Biochemist: How does an antibody grip a surface that mixes greasy helical side chains with carboxylates, which are costly to bury unpaired? That is the problem at this site on a Marinobacter DNA polymerase.

The target sequence, possibly a single domain: MGDQVDIREAVLVFGEKLAGRFDAVQLILFGSRARGDYHDESDADVAVVLAGQPGDFVDTKLEMAGLAFEVLLDTGVLIQALPVWECEWANPKGYSTPELLENIVRDGIVLWRAG

The starting Fv, numbered sequentially along each chain: VH: EVQLVQSGAEVKKPGESLKISCKGSGYTSRKPLDGWVRQMPGKGLEWMGIISPYFGVIRYSPSFQGQVTISADKSITTAYLQWSSLKASDTAMYYCARNSSPRHLREIHWGQGTLVTVSS VL: DIVMTQTPLSSPVTLGQPASISCRSSQSLLDRLGRTRLYWLQQRPGQPPRLLIYEVSNRASGVPDRFSGSGAGTDFTLKISRVEAEDVGVYYCMQSVQLPYTFGGGTKVEIK

The two are predicted to dock like this:
């Protein structure tokens, strides 16, 4: 329970940093932290759903890693960000790993939503 | 137990390059945060920068940005501090500091220090 | 940058007597999670720094209970209840609430 509160707070801090650089529309916790089968050192896997058409995935992921590093320093929570554009989110078949998006839909916990 | 072992003392001339190292031994998290700290002779501690090998991200103190290069080799748990052209004012003790667990920001381990002497 | 100001610069003490070191920050050290990111380090002569106190008042592993930290906001204190010969050295406060991390100027504790 305390760990889950810390994760949520860290993801919200991450969201604040994202807002200065990206048009994020959802932040979704997935992976072991969302399923409840994590340990103390587990990453917090976070899907970052971005408005609009896909940008450069590698550049986006690198910039998000920089922001996630700041969150790690600020909170102690290690966030592994996965950028996903709305058009990919709406059409998982076109995504490079459709099963990953299916898992996020199945197990994910929406922690923040625009609007 | 976590131990950080730094490379040995260096005596160099102005203009020479240098790369010093800090290697972790014992158990550490696979996601450590490695920092570098300078102590000029008779002076206090100055934070130089920090690296996360996991994220591949480096952040420098503004005072050291462009003056040194921080890097790491994740495969051997080693962090590096590097100068392309040493100055006499680089004479100092250099410490590495490792936060071995991100979830436990309350643990900081220090290397033994590397004395760098730069003189003609 | 957060400026960390320590007083006194030097603290000569008689063995067995208390010592008190003050650290003041130029701004609050409270983070988004409600933690106050203030640390105390000890540097014995000829040795690297060693963590004594994390987050204001928590002793690191292996630190004797004669060391205690207190404070809030921007004002912090490290106390040594009964100074021993092995406590000789320089003590630094440090903040990790924002980059760049910064240290106080140090307080030298010595036996008189």
């Amino acid at each position: 329970m305390g760990d889950q509160v810390d994760i949520r707070e860290a993801v919200l801090v991450f969201g604040e940093k994202l807002a200065g650089r990206f048009d994020a529309v959802q932040l979704i916790l997935f992976g072991s932290r969302a399923r409840g089968d994590y340990h103390d050192e587990s990453d917090a896997d976070v899907a970052v759903v971005l408005a609009g058409q896909p940008g450069d995935f590698v550049d986006t992921k690198l910039e998000m890693a920089g922001l996630a590093f700041e969150v790690l320093l600020d909170t102690g929570v290690l966030i592994q960000a996965l950028p996903v554009w709305e058009c990919e989110w709406a059409n998982p078949k076109g995504y490079s790993t459709p099963e990953l998006l299916e898992n996020i839909v199945r197990d994910g916990i929406v922690l923040w939503r625009a609007g | 137990e976590v131990q950080l072992v730094q490379s040995g003392a260096e005596v160099k001339k102005p203009g020479e390059s240098l790369k010093i190292s800090c290697k972790g031994s014992g158990y550490t998290s696979r996601k450590p945060l490695d920092g570098w700290v300078r102590q000029m002779p008779g002076k206090g501690l100055e934070w130089m920068g920090i690296i996360s090998p996991y994220f591949g991200v480096i952040r420098y103190s503004p005072s050291f940005q462009g003056q040194v290069t921080i890097s790491a080799d994740k495969s051997i748990t080693t962090a590096y501090l590097q100068w392309s052209s040493l100055k006499a004012s680089d004479t100092a003790m250099y410490y590495c500091a490792r936060n071995s667990s991100p979830r436990h920001l309350r643990e900081i381990h220090w290397g033994q220090g590397t004395l760098v002497t730069v003189s003609s | 940058d957060i400026v960390m100001t320590q007083t006194p610069l030097s603290s000569p003490v008689t063995l067995g007597q208390p010592a008190s070191i003050s650290c003041r920050s130029s701004q609050s050290l409270l983070d988004r999670l409600g933690r106050t990111r203030l640390y105390w380090l000890q540097q014995r002569p000829g040795q690297p720094p060693r963590l004594l106190i994390y987050e204001v008042s928590n002793r690191a592993s292996g630190v004797p209970d004669r060391f205690s930290g207190s404070g809030a906001g921007t004002d912090f204190t490290l106390k040594i209840s009964r100074v021993e010969a092995e406590d000789v050295g320089v003590y630094y406060c440090m903040q990790s609430v924002q980059l760049p991390y910064t240290f106080g100027g140090g307080t030298k504790v010595e036996i008189k």

Structural biologist: All structures and binding effects here are computed from modelled interfaces, not measured.

Biochemist: Light-chain Leu33 touches target Glu9 and Thr75. Suppose phenylalanine stood in its place. Would we expect a poorer binder?

Structural biologist: No, a better one, and it becomes the working design. The ring keeps both contacts and adds target Val5 and Val13, probably covering more hydrophobic surface.

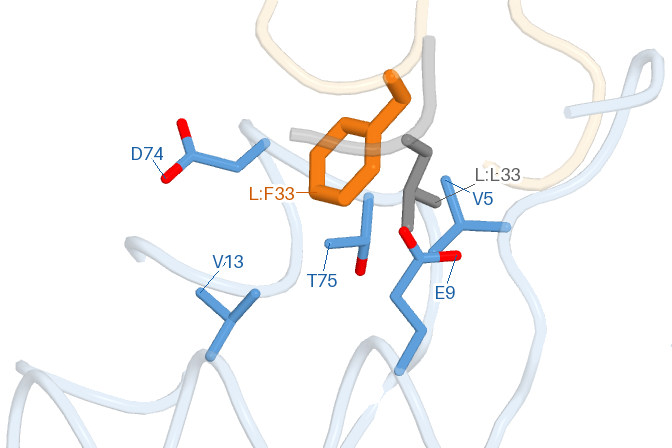
Phenylalanine (orange) in place of light-chain Leu33 (gray), with target Val5, Glu9, Val13 and Thr75 (blue). In every panel, a dashed line is a polar contact in that particular model; a bond that most other predictions lack is treated as absent in the text.

Biochemist: Heavy-chain His104 hydrogen-bonds to target Gln4 and Asp40. True or false: a threonine mutant would outperform the working design.

Structural biologist: False, they are predicted to tie, so histidine stays. Threonine only grazes Gln4, suggesting those bonds add little.

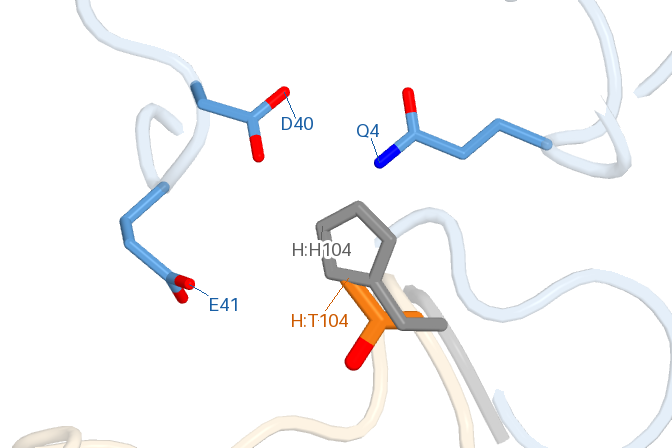
Threonine in place of heavy-chain His104, with target Gln4, Asp40 and Glu41.

Biochemist: Is glutamate in place of light-chain Phe33, the ring against those valines, going to bind worse?

Structural biologist: Yes, far worse in the prediction. Only the target Thr75 contact survives. The likely cost is lost hydrophobic packing, plus a negative charge among the target's acids.

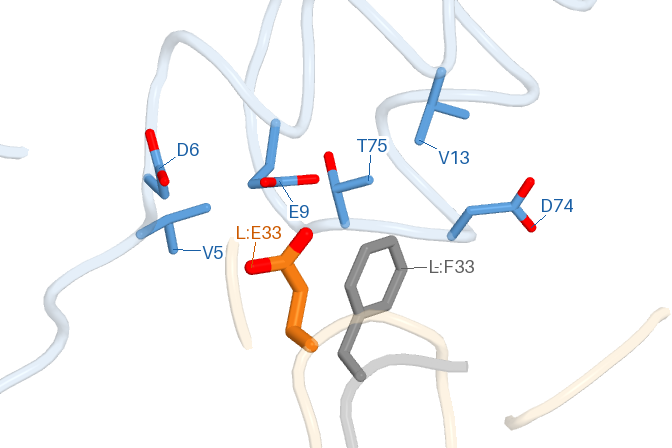
Glutamate in place of light-chain Phe33, with target Val5, Glu9, Val13 and Thr75.

Biochemist: Light-chain Arg32 lies against target Val13 and salt-bridges to Glu16. True or false: with serine there, the antibody no longer binds as well.

Structural biologist: True, it is predicted to bind less well. Serine makes no lasting contact, apparently being too short to reach either partner.

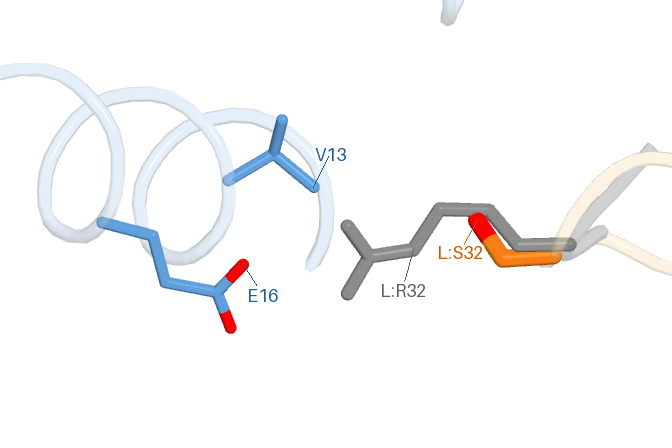
Serine in place of light-chain Arg32, with target Val13 and Glu16.

Biochemist: Does tyrosine in place of heavy-chain His104, the partner of target Gln4 and Asp40, reduce binding?

Structural biologist: No, predicted binding holds, and histidine stays. Tyrosine meets target Leu73 instead, while heavy-chain Arg103 and Arg106 reach target Asp3. This position seems tolerant.

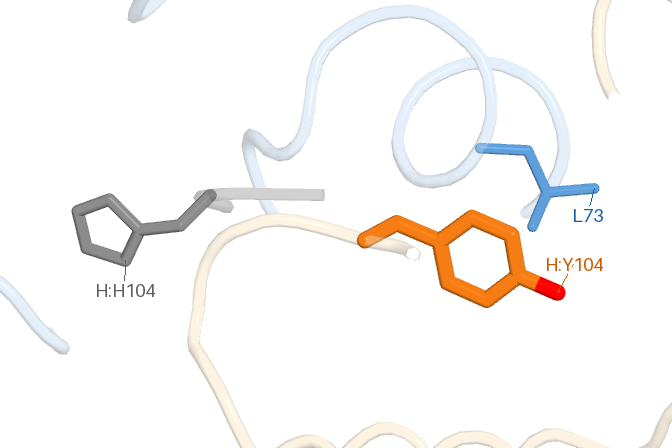
Tyrosine in place of heavy-chain His104, with target Leu73 and the old binder overlaid on the new pose.

Biochemist: Tighter or looser with glutamate in place of light-chain Arg32, which pairs with target Glu16?

Structural biologist: Looser, by prediction. Glutamate puts a like charge near Glu16. Together with the serine result, this suggests the salt bridge matters.

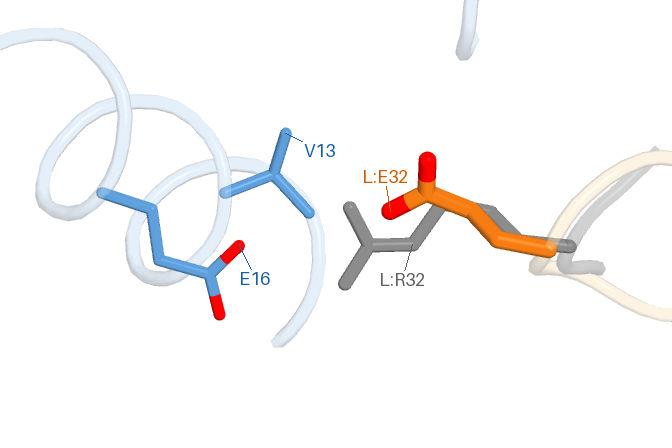
Glutamate in place of light-chain Arg32, with target Val13 and Glu16.

Biochemist: Light-chain Arg35 hydrogen-bonds to the backbone of target Asp74. Suppose it were serine. Would the binder be poorer?

Structural biologist: No, it is modelled as about equally good, so arginine remains. Serine has no stable contact, but heavy-chain Arg103 picks up that backbone, perhaps compensating.

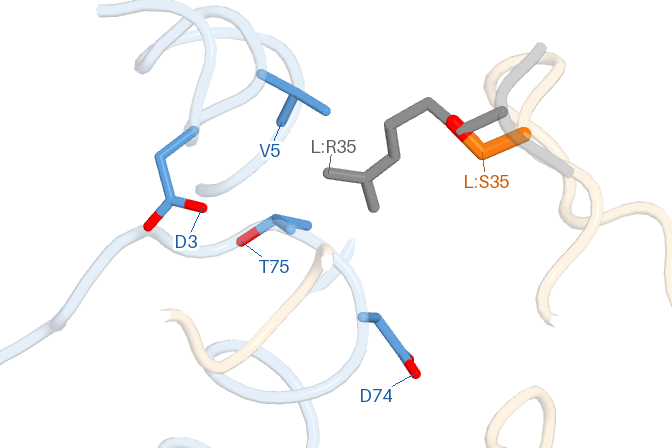
Serine in place of light-chain Arg35, with target Asp3, Val5, Asp74 and Thr75.

Biochemist: Heavy-chain Arg59 rests on target Phe69. True or false: a tyrosine mutant would outperform the working design.

Structural biologist: False, it is predicted to underperform badly. Tyrosine hardly meets Phe69, and heavy-chain Arg103 and His104 each lose a hydrogen bond. A rigid ring may fit poorly where flexible arginine lies comfortably.

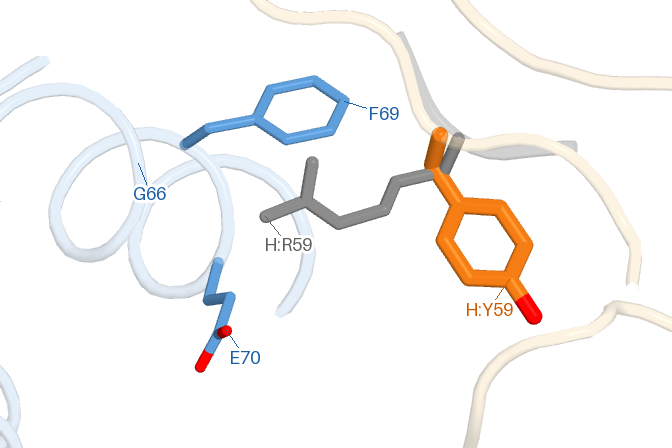
Tyrosine in place of heavy-chain Arg59, with target Gly66, Phe69 and Glu70.

Biochemist: Is phenylalanine in place of that same Arg59, against target Phe69, going to bind worse?

Structural biologist: Yes, the prediction is worse. This ring also just brushes Phe69. Losing the positive charge near target Glu70 might hurt both mutants, although that salt bridge, seen in the starting model, is absent from the working design.

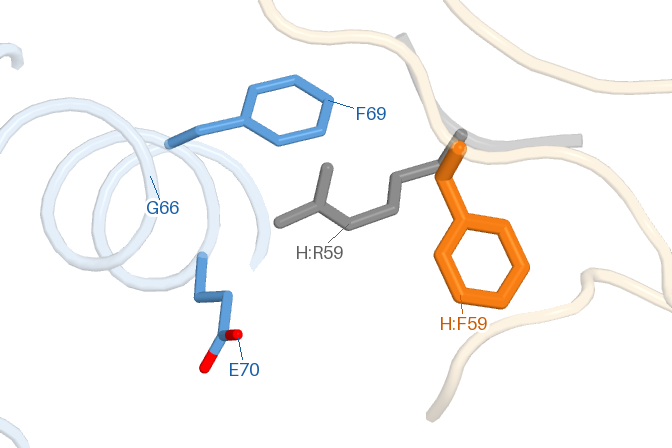
Phenylalanine in place of heavy-chain Arg59, with target Gly66, Phe69 and Glu70.

Biochemist: Heavy-chain Ser29 has no persistent target contact. True or false: with histidine there, the antibody no longer binds as well.

Structural biologist: False; it is expected to bind about as well. Histidine finds no partner either, and serine stays.

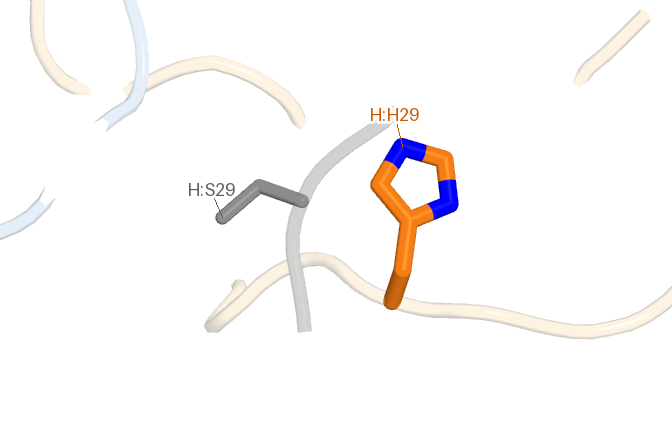
Histidine in place of heavy-chain Ser29, with the old binder overlaid on the new pose.

Biochemist: Heavy-chain Lys31 salt-bridges to target Asp43 and touches Leu78. Does substituting histidine reduce binding?

Structural biologist: No, computed binding holds, and lysine is retained. Histidine hydrogen-bonds to Asp43 and still touches Leu78, apparently an adequate exchange.

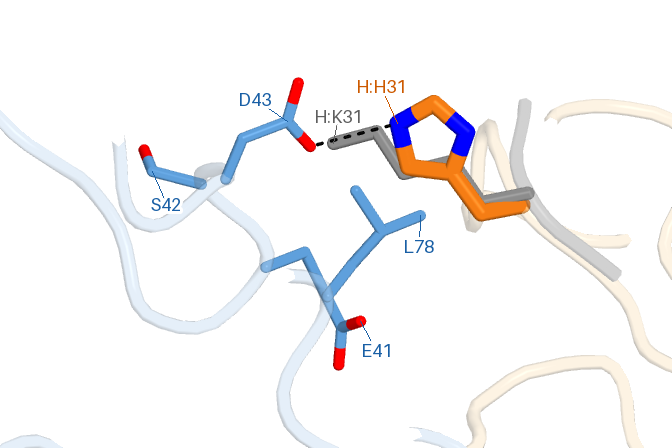
Histidine in place of heavy-chain Lys31, with target Asp43 and Leu78.

Biochemist: Heavy-chain Phe55 nestles among target Ala65, Ala68, Phe69, Leu72 and Leu78. Tighter or looser with leucine in its place?

Structural biologist: Tighter, by prediction, and this becomes the working design. Leucine keeps Ala68, Phe69 and Leu78, while heavy-chain Val57 takes over Ala65. Leucine touches less, so contacts alone don't explain the gain; it may simply fit more easily.

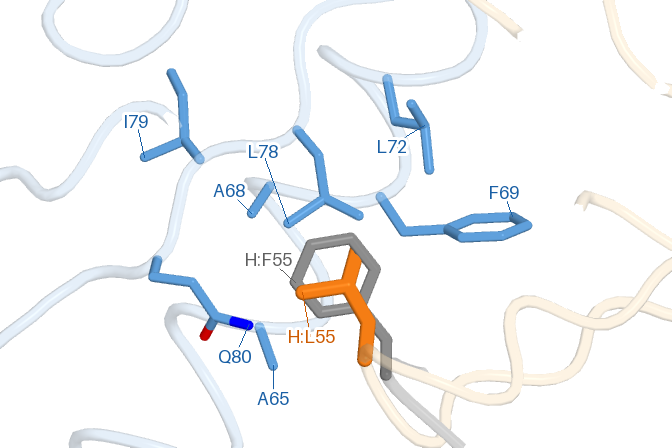
Leucine in place of heavy-chain Phe55, with target Ala65, Ala68, Phe69, Leu72 and Leu78.

Biochemist: Heavy-chain Tyr54 hydrogen-bonds to target Asp43 and leans on Leu78 and Gln80. Suppose it were phenylalanine. Would the binder be poorer?

Structural biologist: No, about as good in the prediction, so tyrosine stays. The hydrogen bond disappears and the ring only skims Leu78. The contacts don't show why that costs so little.

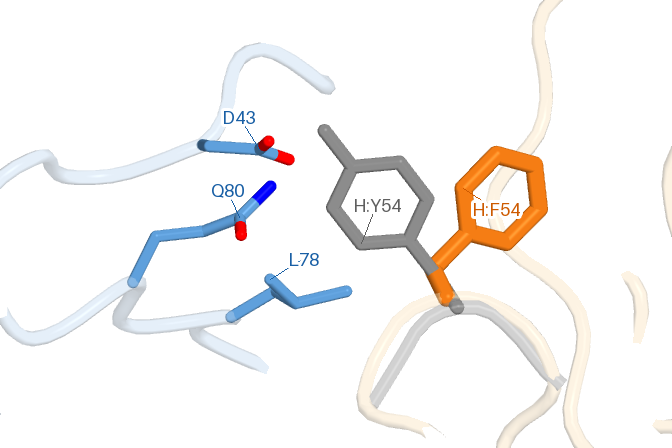
Phenylalanine in place of heavy-chain Tyr54, with target Asp43, Leu78 and Gln80.

Biochemist: Heavy-chain Pro32 makes no sustained contact with the target. True or false: an alanine mutant would outperform the working design.

Structural biologist: True, it is predicted to, and the substitution is kept. Alanine has no partner either, but neighbouring Lys31 trades its salt bridge with target Asp43 for hydrogen bonds to target Gln4 and the Gly76 backbone, plus contact with Leu72. Heavy-chain Leu33 leaves target Leu72 and Leu73. Removing proline may let the loop settle differently.

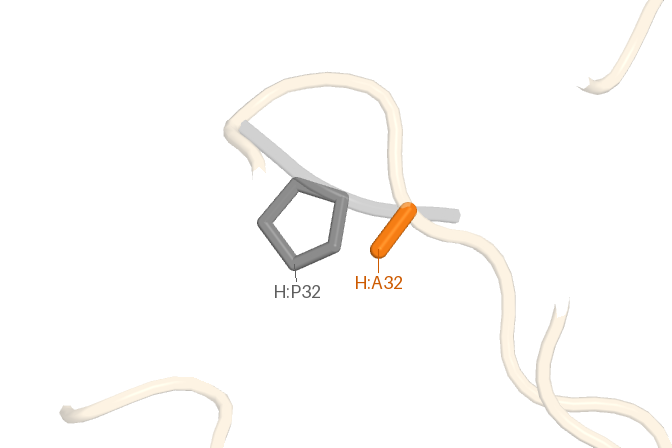
Alanine in place of heavy-chain Pro32.

Biochemist: Which design comes out best overall?

Structural biologist: The one combining light-chain Phe33 with heavy-chain Leu55 and Ala32. Its interface is confidently modelled, and its predicted binding is far better than the starting design's.

Its sequence: VH: EVQLVQSGAEVKKPGESLKISCKGSGYTSRKALDGWVRQMPGKGLEWMGIISPYLGVIRYSPSFQGQVTISADKSITTAYLQWSSLKASDTAMYYCARNSSPRHLREIHWGQGTLVTVSS VL: DIVMTQTPLSSPVTLGQPASISCRSSQSLLDRFGRTRLYWLQQRPGQPPRLLIYEVSNRASGVPDRFSGSGAGTDFTLKISRVEAEDVGVYYCMQSVQLPYTFGGGTKVEIK

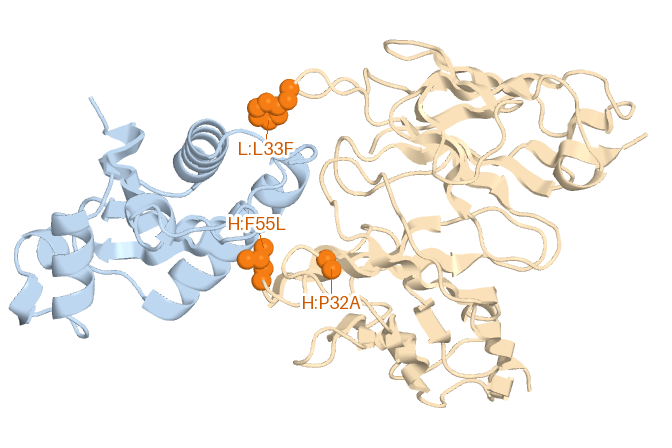
The final complex, with the target pale blue, the binder pale orange and side chains differing from the start as orange spheres.

Biochemist: So what does this target want from a binder?

Structural biologist: The predictions favor hydrophobic cover for two patches. Target Val5, Val13 and Thr75 suit an aromatic ring at light-chain 33. Target Phe69 and Leu78 suit leucine over phenylalanine at heavy-chain 55, with heavy-chain Leu33, Val57 and Arg59 also gathered around Phe69. They also favor arginine at light-chain 32, facing target Glu16, and alanine over proline at heavy-chain 32, probably for loop shape.

Heavy-chain 29, 31, 54 and 104 and light-chain 35 tolerate the substitutions tried. The predictions argue against glutamate at light-chain 32 or 33, serine at light-chain 32, and tyrosine or phenylalanine in place of heavy-chain Arg59.